The starting design was an 87-residue helical minibinder, modelled with its first two helices lying against a MarR-family transcriptional regulator from Alcaligenaceae. All structures and outcomes described here were computed, and none was tested experimentally.

Target sequence: MTTVRNTGKEEHEDILSMTRQVHFSLLRTQDEVLAPLGLTAGQWMPLVLVSAGMASTPAELASLSDIDAGSMTRTLDRLESKSLVCRVRSIEDRRVVNITLTVKGVAVAHRVPHAVGRVLSKHLQGFSQDESTLLCRYLTRMIVNGRDDRQLTNR

Starting binder sequence: QRRRRFRDLKQLFFYSMLYGSSEYAEKSDEDDEEVLAKLMRKIYKEFNDPLEELLDDDDVDDDDLYRVFVRYKEAFLDQLEEIRKKQ

Computed backbone of the complex, before any changes:
């Protein structure tokens, strides 16, 4: 009966809840599709980033993965214990440690894009091209707004 | 700041390649997965060089950076389609 909501404030609260629920749904689905590869949602991104040549150091991996350095260190420890990556000291600067993929790591990394792509396909089922484009545009606008500290004032 | 935008464009490129790769792999076998990985590495290297050059150019704005991203995203997708056609 009283499903009509006040404008603005209730939609903002719904958006917070909805984005949180979508985020966790995406994570659970990642765990499901990655389980056959022996990976969790938190473990696949470093493999693909190294495989693509986009990052080679833990700091670069953490930055591109949007997680802190300690979390990346723990993730790399787990991947190393699974024999998927190796830490290799740089010849040019022995203080620099590079992450490389083992032969097993390369094989697993090659299979990740298809598995992770099914996560998006599941969640975007029934979306038209225009709907997907608009969704991305709105999410980008929210991300940009959230990074602009000049607009955050005391209420 | 320019470094944060630079990182954001690299992330966008990564996810665009990942998504394009997943669509291609849906119609391919395991041998094509290695070809796909090599293509991602090749195109990222070609993308990174022009992006780094723009980092030091004070006259470059966000639209210019985005155009570099779009150009290389489209190049990746075009090359994927060419590989798909070869069977």
């Amino acid at each position: 009966m009283t499903t009509v909501r006040n404008t603005g404030k209730e939609e903002h609260e719904d958006i917070l809840s909805m984005t949180r629920q979508v985020h966790f749904s995406l994570l659970r689905t990642q765990d499901e599709v990655l389980a056959p590869l022996g990976l969790t949602a938190g473990q696949w991104m470093p493999l693909v980033l190294v495989s693509a040549g986009m990052a080679s150091t833990p700091a670069e991996l953490a930055s591109l993965s949007d997680i802190d350095a300690g979390s990346m260190t723990r993730t790399l420890d787990r991947l190393e214990s699974k024999s998927l990556v190796c830490r290799v000291r740089s010849i040019e600067d022995r203080r620099v440690v590079n992450i490389t993929l083992t032969v097993k790591g390369v094989a697993v990394a090659h299979r990740v894009p298809h598995a992770v792509g099914r996560v998006l396909s599941k969640h975007l089922q029934g979306f038209s091209q225009d709907e997907s484009t608009l969704l991305c545009r709105y999410l980008t606008r929210m991300i940009v707004n959230g990074r602009d500290d000049r607009q955050l004032t005391n209420r | 700041q320019r470094r944060r935008r630079f990182r954001d464009l690299k992330q966008l490129f990564f996810y665009s390649m990942l998504y394009g790769s997943s669509e291609y792999a849906e119609k391919s076998d395991e041998d094509d997965e290695e070809v796909l990985a090599k293509l991602m590495r090749k195109i990222y290297k070609e993308f990174n060089d022009p992006l780094e050059e723009l980092l030091d150019d004070d006259d470059v704005d966000d639209d210019d950076l985005y155009r570099v991203f779009v150009r290389y995203k489209e190049a990746f997708l075009d090359q994927l389609e060419e590989i798909r056609k070869k069977q």

On binder helix 1, Phe14 sat among the target's Trp44, Met45, Val48, Leu49 and Met54, while Arg7, Asp8 and Gln11 made polar contacts nearby. Helix 2 ran past the target's Ser51 to Met54, His110 and Arg111. Each mutant was built from, and compared with, the best design so far, termed the incumbent. Mutated residues always belong to the binder, and their contact partners to the target.

The first mutant combined Asp8Arg, Gln11Leu and Ala37Met. Asp8 had formed a salt bridge with Arg147, Gln11 had hydrogen-bonded to Asp66 and the Leu64 backbone, and Ala37 had rested against His110. Predicted binding resembled that of the incumbent, which was retained. Arg8 faced the like charge of Arg147 and Leu11 only grazed Met45 and Leu64, but Met37 added Ser51, Ala52 and Pro113 to its partners. The extra packing may have offset the lost polar contacts.

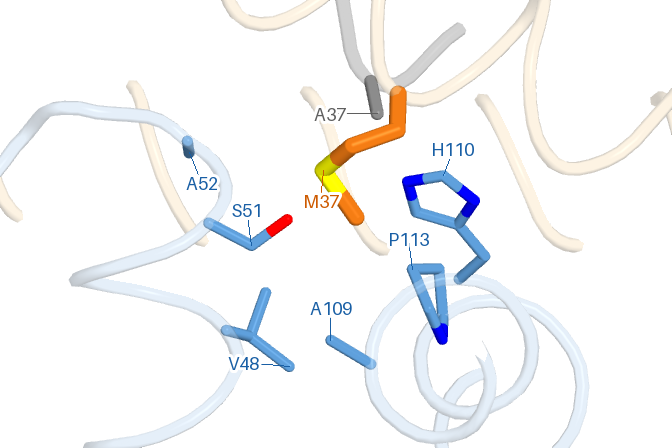
Ala37Met near the target's Ser51, Ala52, His110 and Pro113, with the old side chain gray, the new one orange and target residues blue. The close-ups each come from a single predicted structure, whose polar contacts are dashed; the description keeps to bonds found in a majority of the models.

Arg4Leu, Lys10Glu and Glu34Arg came next. Arg4 had brushed Arg147, Lys10 had lain at the edge of Met54 and Leu64, and Glu34 had contacted His110. This mutant was predicted to bind far less strongly, and it could not be placed reliably on the target. The charge reversals are plausible causes, with Arg34 perhaps ill suited to the region around the target's His110 and Arg111.

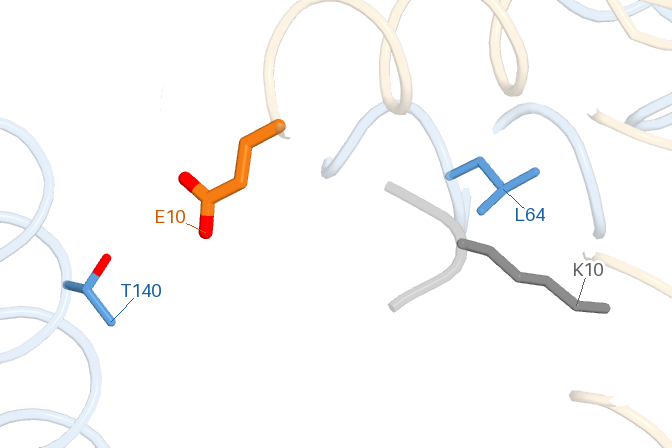
Lys10Glu, overlaid on the incumbent's pose, with the target's Leu64 and Thr140.

Phe14His was paired with Ala37Met, altering the ring in the target's hydrophobic pocket and the methyl group against His110. According to the model, the pair likely diminished binding severely. No dependable pose emerged. Since Ala37Met had been tolerated in the first mutant, suspicion fell on histidine, whose polar ring is costly to bury among nonpolar side chains.

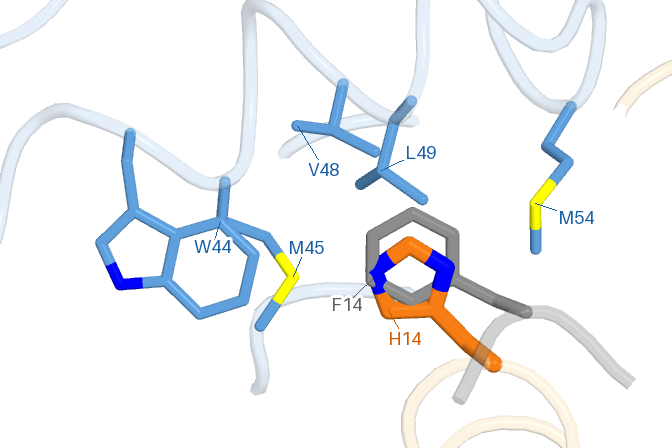
Phe14His among the target's Trp44, Met45, Val48, Leu49 and Met54.

Gln11Phe, Glu33Lys and Glu34His replaced the glutamine bonded to Leu64 and Asp66 and both glutamates beside His110, of which Glu33 also reached Arg111. Predicted binding trailed far behind that of the incumbent, and the binder's position was uncertain. Phenylalanine may have been too bulky, or a lysine near the target's Arg111 may have been repelled.

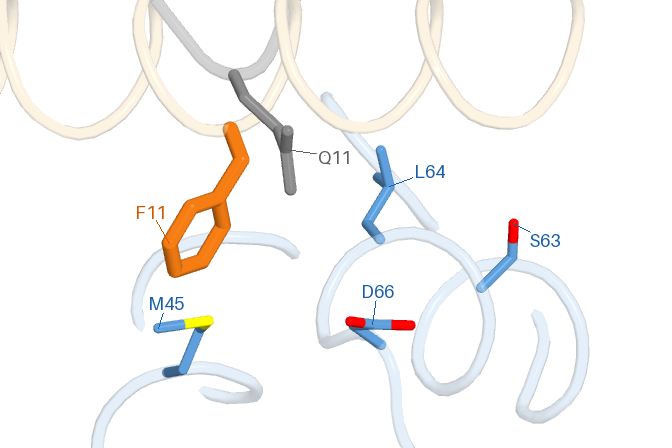
Gln11Phe with the target's Met45, Ser63, Leu64 and Asp66.

Asp8Tyr, Lys10Leu and Arg41Lys changed the salt-bridge partner of Arg147, the lysine skirting Met54 and Leu64, and an arginine that touched Ala52 and hydrogen-bonded to the Ser51 backbone. The mutant was expected to bind less strongly. Tyr8 lay against Thr140, Ile143, Val144 and Arg147, Leu10 settled against Met54 and Leu64, and Lys41 kept only Ala52. This packing, even with new hydrogen bonds from the binder's Ser22 and Glu26, apparently did not repay the lost salt bridge and backbone bond.

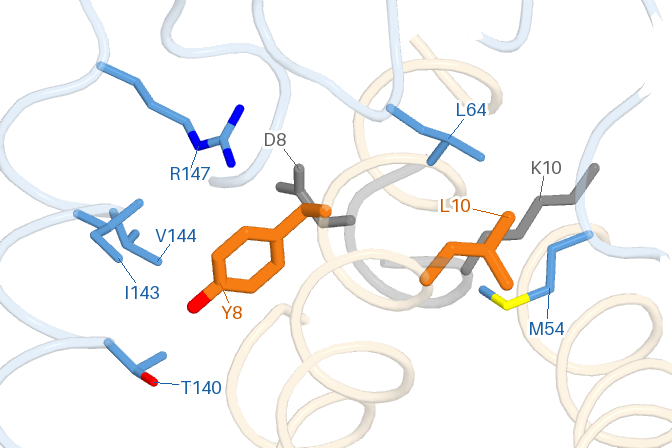
Asp8Tyr and Lys10Leu with the target's Met54, Leu64, Thr140, Ile143, Val144 and Arg147.

Arg7Gln, Gln11Glu and Tyr44Lys followed. Arg7 had bonded to the Ser63 backbone and paired with Asp66, Gln11 had bonded to Leu64 and Asp66, and Tyr44 had covered Gly53 and Met54. The model indicated that these mutations likely weakened binding greatly, and it found no convincing arrangement. Exchanging a nearby positive charge for a negative one probably disfavored the approach to the target's Asp66, although losing the aromatic ring may also have mattered.

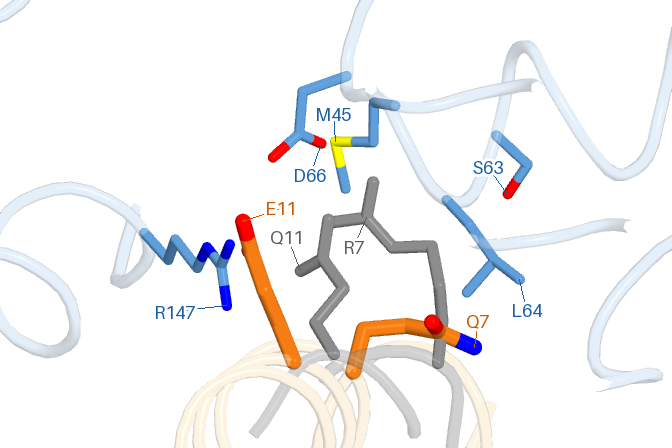
Arg7Gln and Gln11Glu, overlaid on the incumbent's pose, with the target's Ser63, Leu64, Asp66 and Arg147.

Asp8Gly, Lys10Ile and Tyr15Leu altered residues that had paired with Arg147, skirted Met54 and Leu64, and leaned on Met45, respectively. Predicted binding fell far short of the incumbent's, with no trustworthy placement. Glycine cannot form a salt bridge and tends to loosen helices, but its effect could not be separated from those of the other mutations.

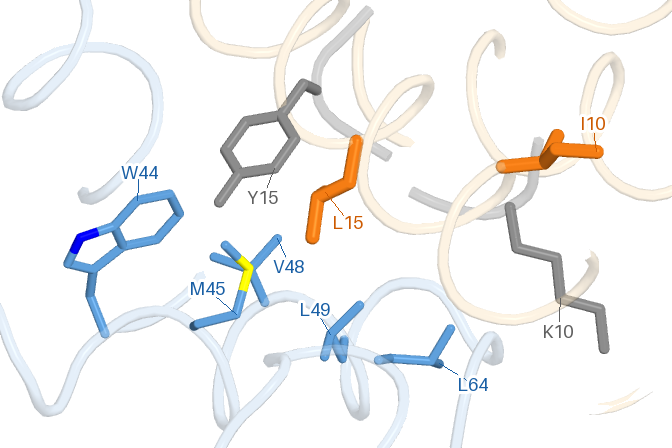
Tyr15Leu and Lys10Ile with the target's Trp44, Met45, Val48, Leu49 and Leu64.

Gln1Gly, Ala25Leu and Asp58Pro involved two loop residues without lasting target contacts and an alanine that only just reached His114. The mutant was predicted to bind more strongly and became the incumbent. Leu25 made fuller contact with His114, suggesting that the longer side chain filled a gap. Gly1 and Pro58 stayed clear of the target, though indirect contributions remained possible.

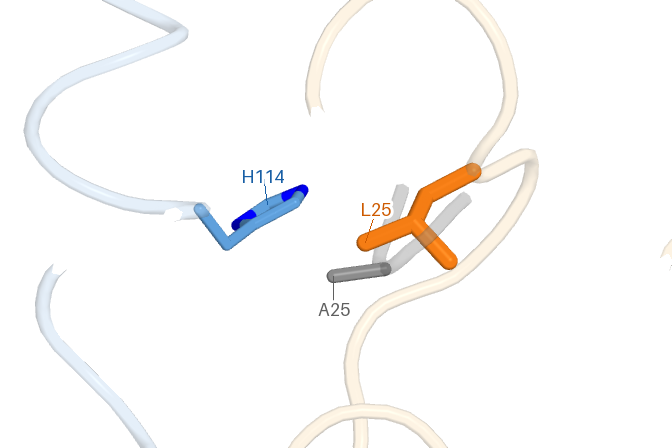
Ala25Leu beside the target's His114.

Arg7Leu, Glu33Asp and Ala37Thr were then introduced. In this incumbent, Arg7 touched Ser63, Glu33 touched His110 and Arg111, and Ala37 touched His110. Judging from the model, the mutations likely diminished binding. Leu7 contacted Ser63 and Leu64 and Thr37 kept His110, but the shorter Asp33 no longer reached Arg111. That loss, or the removal of a positive charge near the target's Asp66, may have outweighed new contacts from the binder's Met40 and Arg41.

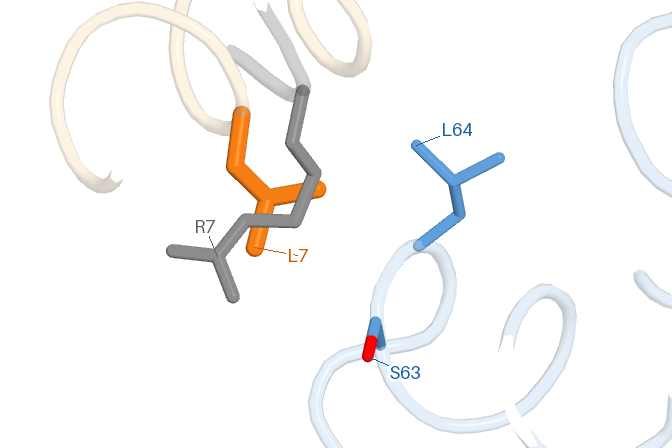
Arg7Leu with the target's Ser63 and Leu64.

Arg4Gln, Ala37Tyr and Met40Arg replaced an arginine lying against the like-charged Arg147, the alanine at His110, and a methionine loosely touching Val48, Ala52 and Pro113. Predicted binding trailed that of the incumbent. Gln4 only brushed Arg147, Arg40 only brushed Pro113, and Tyr37 met Ser51 and His110. The binder's Glu33 lost Arg111 and its Glu34 lost His110, so the bulkier residues may have displaced helix 2.

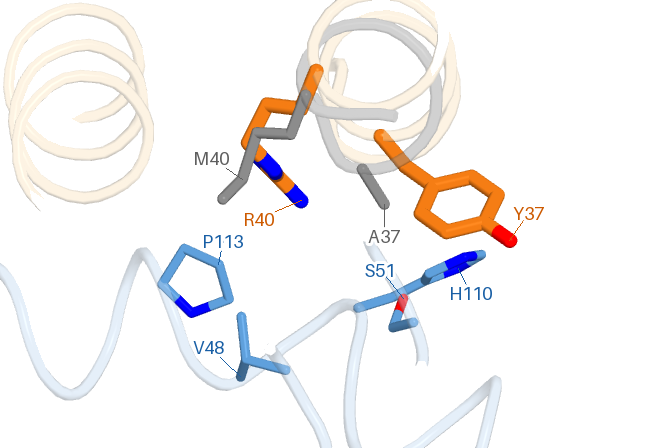
Ala37Tyr and Met40Arg with the target's Val48, Ser51, His110 and Pro113.

Phe14Thr, Leu25Tyr and Arg41Leu changed the pocket residue, the leucine against His114 and the arginine bonded to the Ser51 backbone. The mutant was predicted to bind much less strongly and had no well-defined position on the target. Small, polar threonine would leave much of the pocket empty, an explanation consistent with the Phe14His mutant, although the other mutations may have contributed.

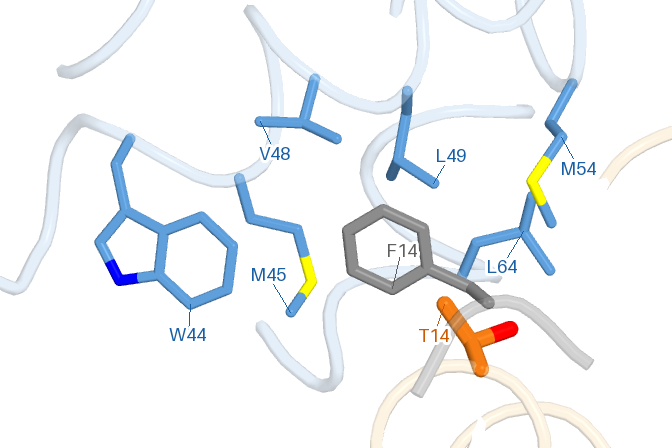
Phe14Thr among the target's Trp44, Met45, Val48, Leu49, Met54 and Leu64.

Arg7Leu was combined with Lys10Met and Glu33Gln, at positions that had contacted Ser63, Leu64, and the His110 and Arg111 pair, respectively. By the model's account, the combination likely reduced binding sharply. Leu7 and Met10 made only glancing contacts, and Gln33 kept His110 but lost Arg111. The binder's Tyr15 gained Trp44, but its Gln11 lost the bond to Asp66 and its Glu34 left His110. Together with the Glu33Asp and Glu33Lys mutants, this suggested that both length and negative charge mattered at position 33.

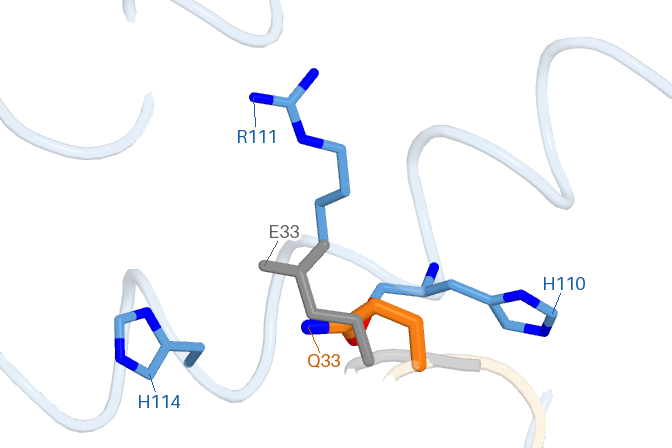
Glu33Gln with the target's His110, Arg111 and His114.

Tyr19Met and Gln79His replaced a tyrosine resting on Leu120 and a helix 3 glutamine with no persistent target contact. Predicted binding surpassed that of the incumbent, and both mutations were carried forward. Met19 touched Gly117 as well as Leu120, the binder's Met40 gained Ala52, and His79 remained off the interface. Flexible methionine may have fitted the shallow surface at the target's Gly117 better than a rigid ring.

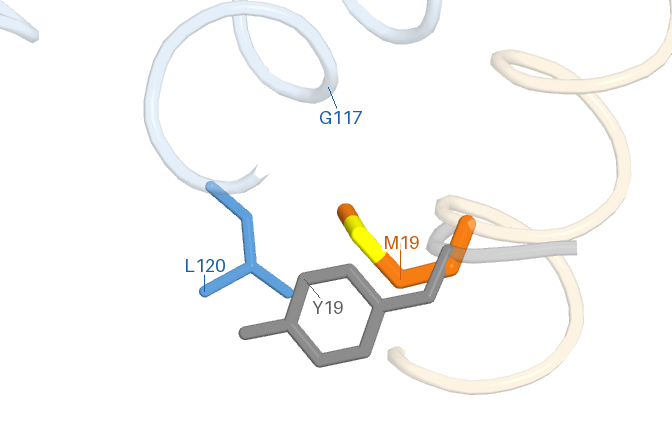
Tyr19Met with the target's Gly117 and Leu120.

Gln11Leu, Leu18Val and Gly20Leu were tested together. Gln11 had bonded to Leu64 and Asp66, Leu18 had contacted Trp44, Pro113 and Val116, and Gly20 had no regular partner. The mutant was expected to bind more strongly and became the incumbent. Leu11 lay against Leu64, Val18 kept only Pro113, and the binder's Ser22 gained a hydrogen bond to the Pro113 backbone. The smaller valine may have let helix 1 settle closer, while Leu20, still off the interface, may have stabilized it. As in the first mutant, the hydrogen bonds of Gln11 appeared dispensable.

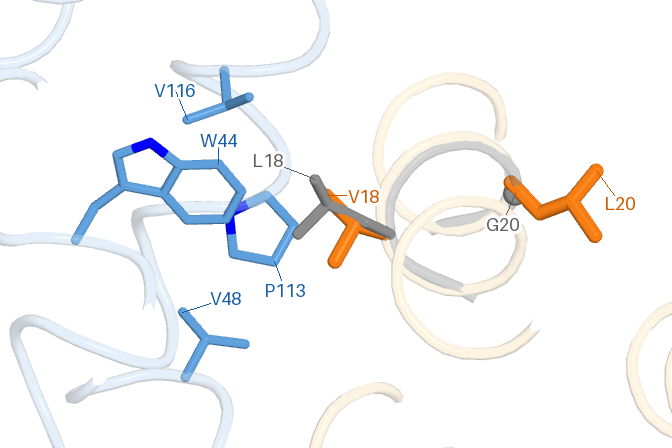
Leu18Val and Gly20Leu with the target's Trp44, Val48, Pro113 and Val116.

Ala37Met was paired with Leu39Ala, changing the alanine at His110 and a leucine without sustained target contact. The model suggested that the pair likely diminished binding greatly. Met37 spread across Val48, Ser51, Ala52, His110 and Pro113, and the binder's Val18 gained Val116, but its Ser22 lost the bond to Pro113 and its Arg4 left Arg147. Because Ala37Met had once been tolerated, Leu39Ala may have weakened the binder's own fold, or methionine may have fitted this incumbent less well.

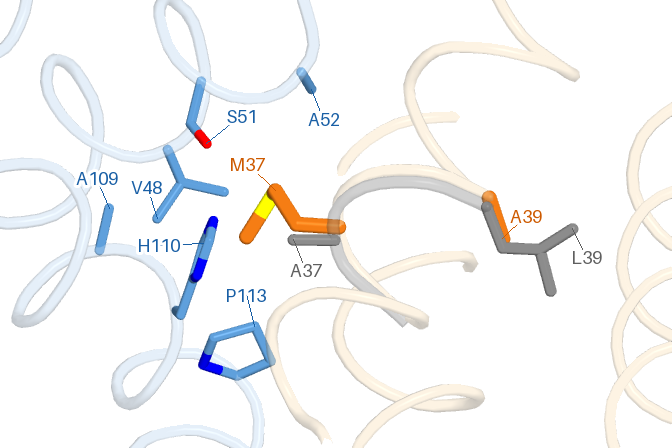
Ala37Met and Leu39Ala with the target's Val48, Ser51, Ala52, His110 and Pro113.

The best design overall carried Gln1Gly, Gln11Leu, Leu18Val, Tyr19Met, Gly20Leu, Ala25Leu, Asp58Pro and Gln79His. It was predicted to bind far better than the start, through a confidently modelled interface.

Final binder sequence: GRRRRFRDLKLLFFYSMVMLSSEYLEKSDEDDEEVLAKLMRKIYKEFNDPLEELLDDPDVDDDDLYRVFVRYKEAFLDHLEEIRKKQ

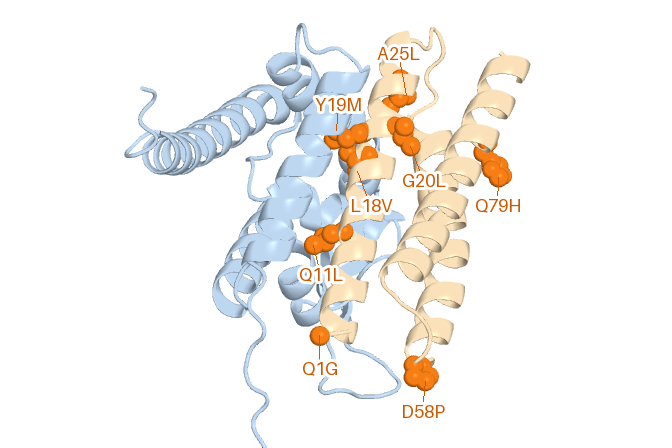
The final complex, with the target pale blue, the binder pale orange and the side chains that differ from the start as orange spheres.

Although no mutation was tested alone, the predictions favored a binder anchored by Phe14 in the target's hydrophobic pocket, with Tyr15 against Trp44 and Met45. Along helix 1 they favored aliphatic side chains: Leu11 at Leu64, a compact Val18 at Pro113, Met19 over Val116, Gly117 and Leu120, and Leu25 at His114. The favored polar contacts linked the binder's Arg7 to Ser63 and Asp66, Asp8 to Arg147, Ser22 to the Pro113 backbone and Arg41 to the Ser51 backbone. On helix 2, the predictions favored glutamates at 33 and 34 near His110 and Arg111, a small residue at 37, and Tyr44 over Gly53 and Met54. They argued against polar residues at 14, a negative charge facing the target's Asp66, replacing the binder's Arg7, Lys10 or Glu33, and trimming its Leu39. Additional contacts did not by themselves improve predicted binding.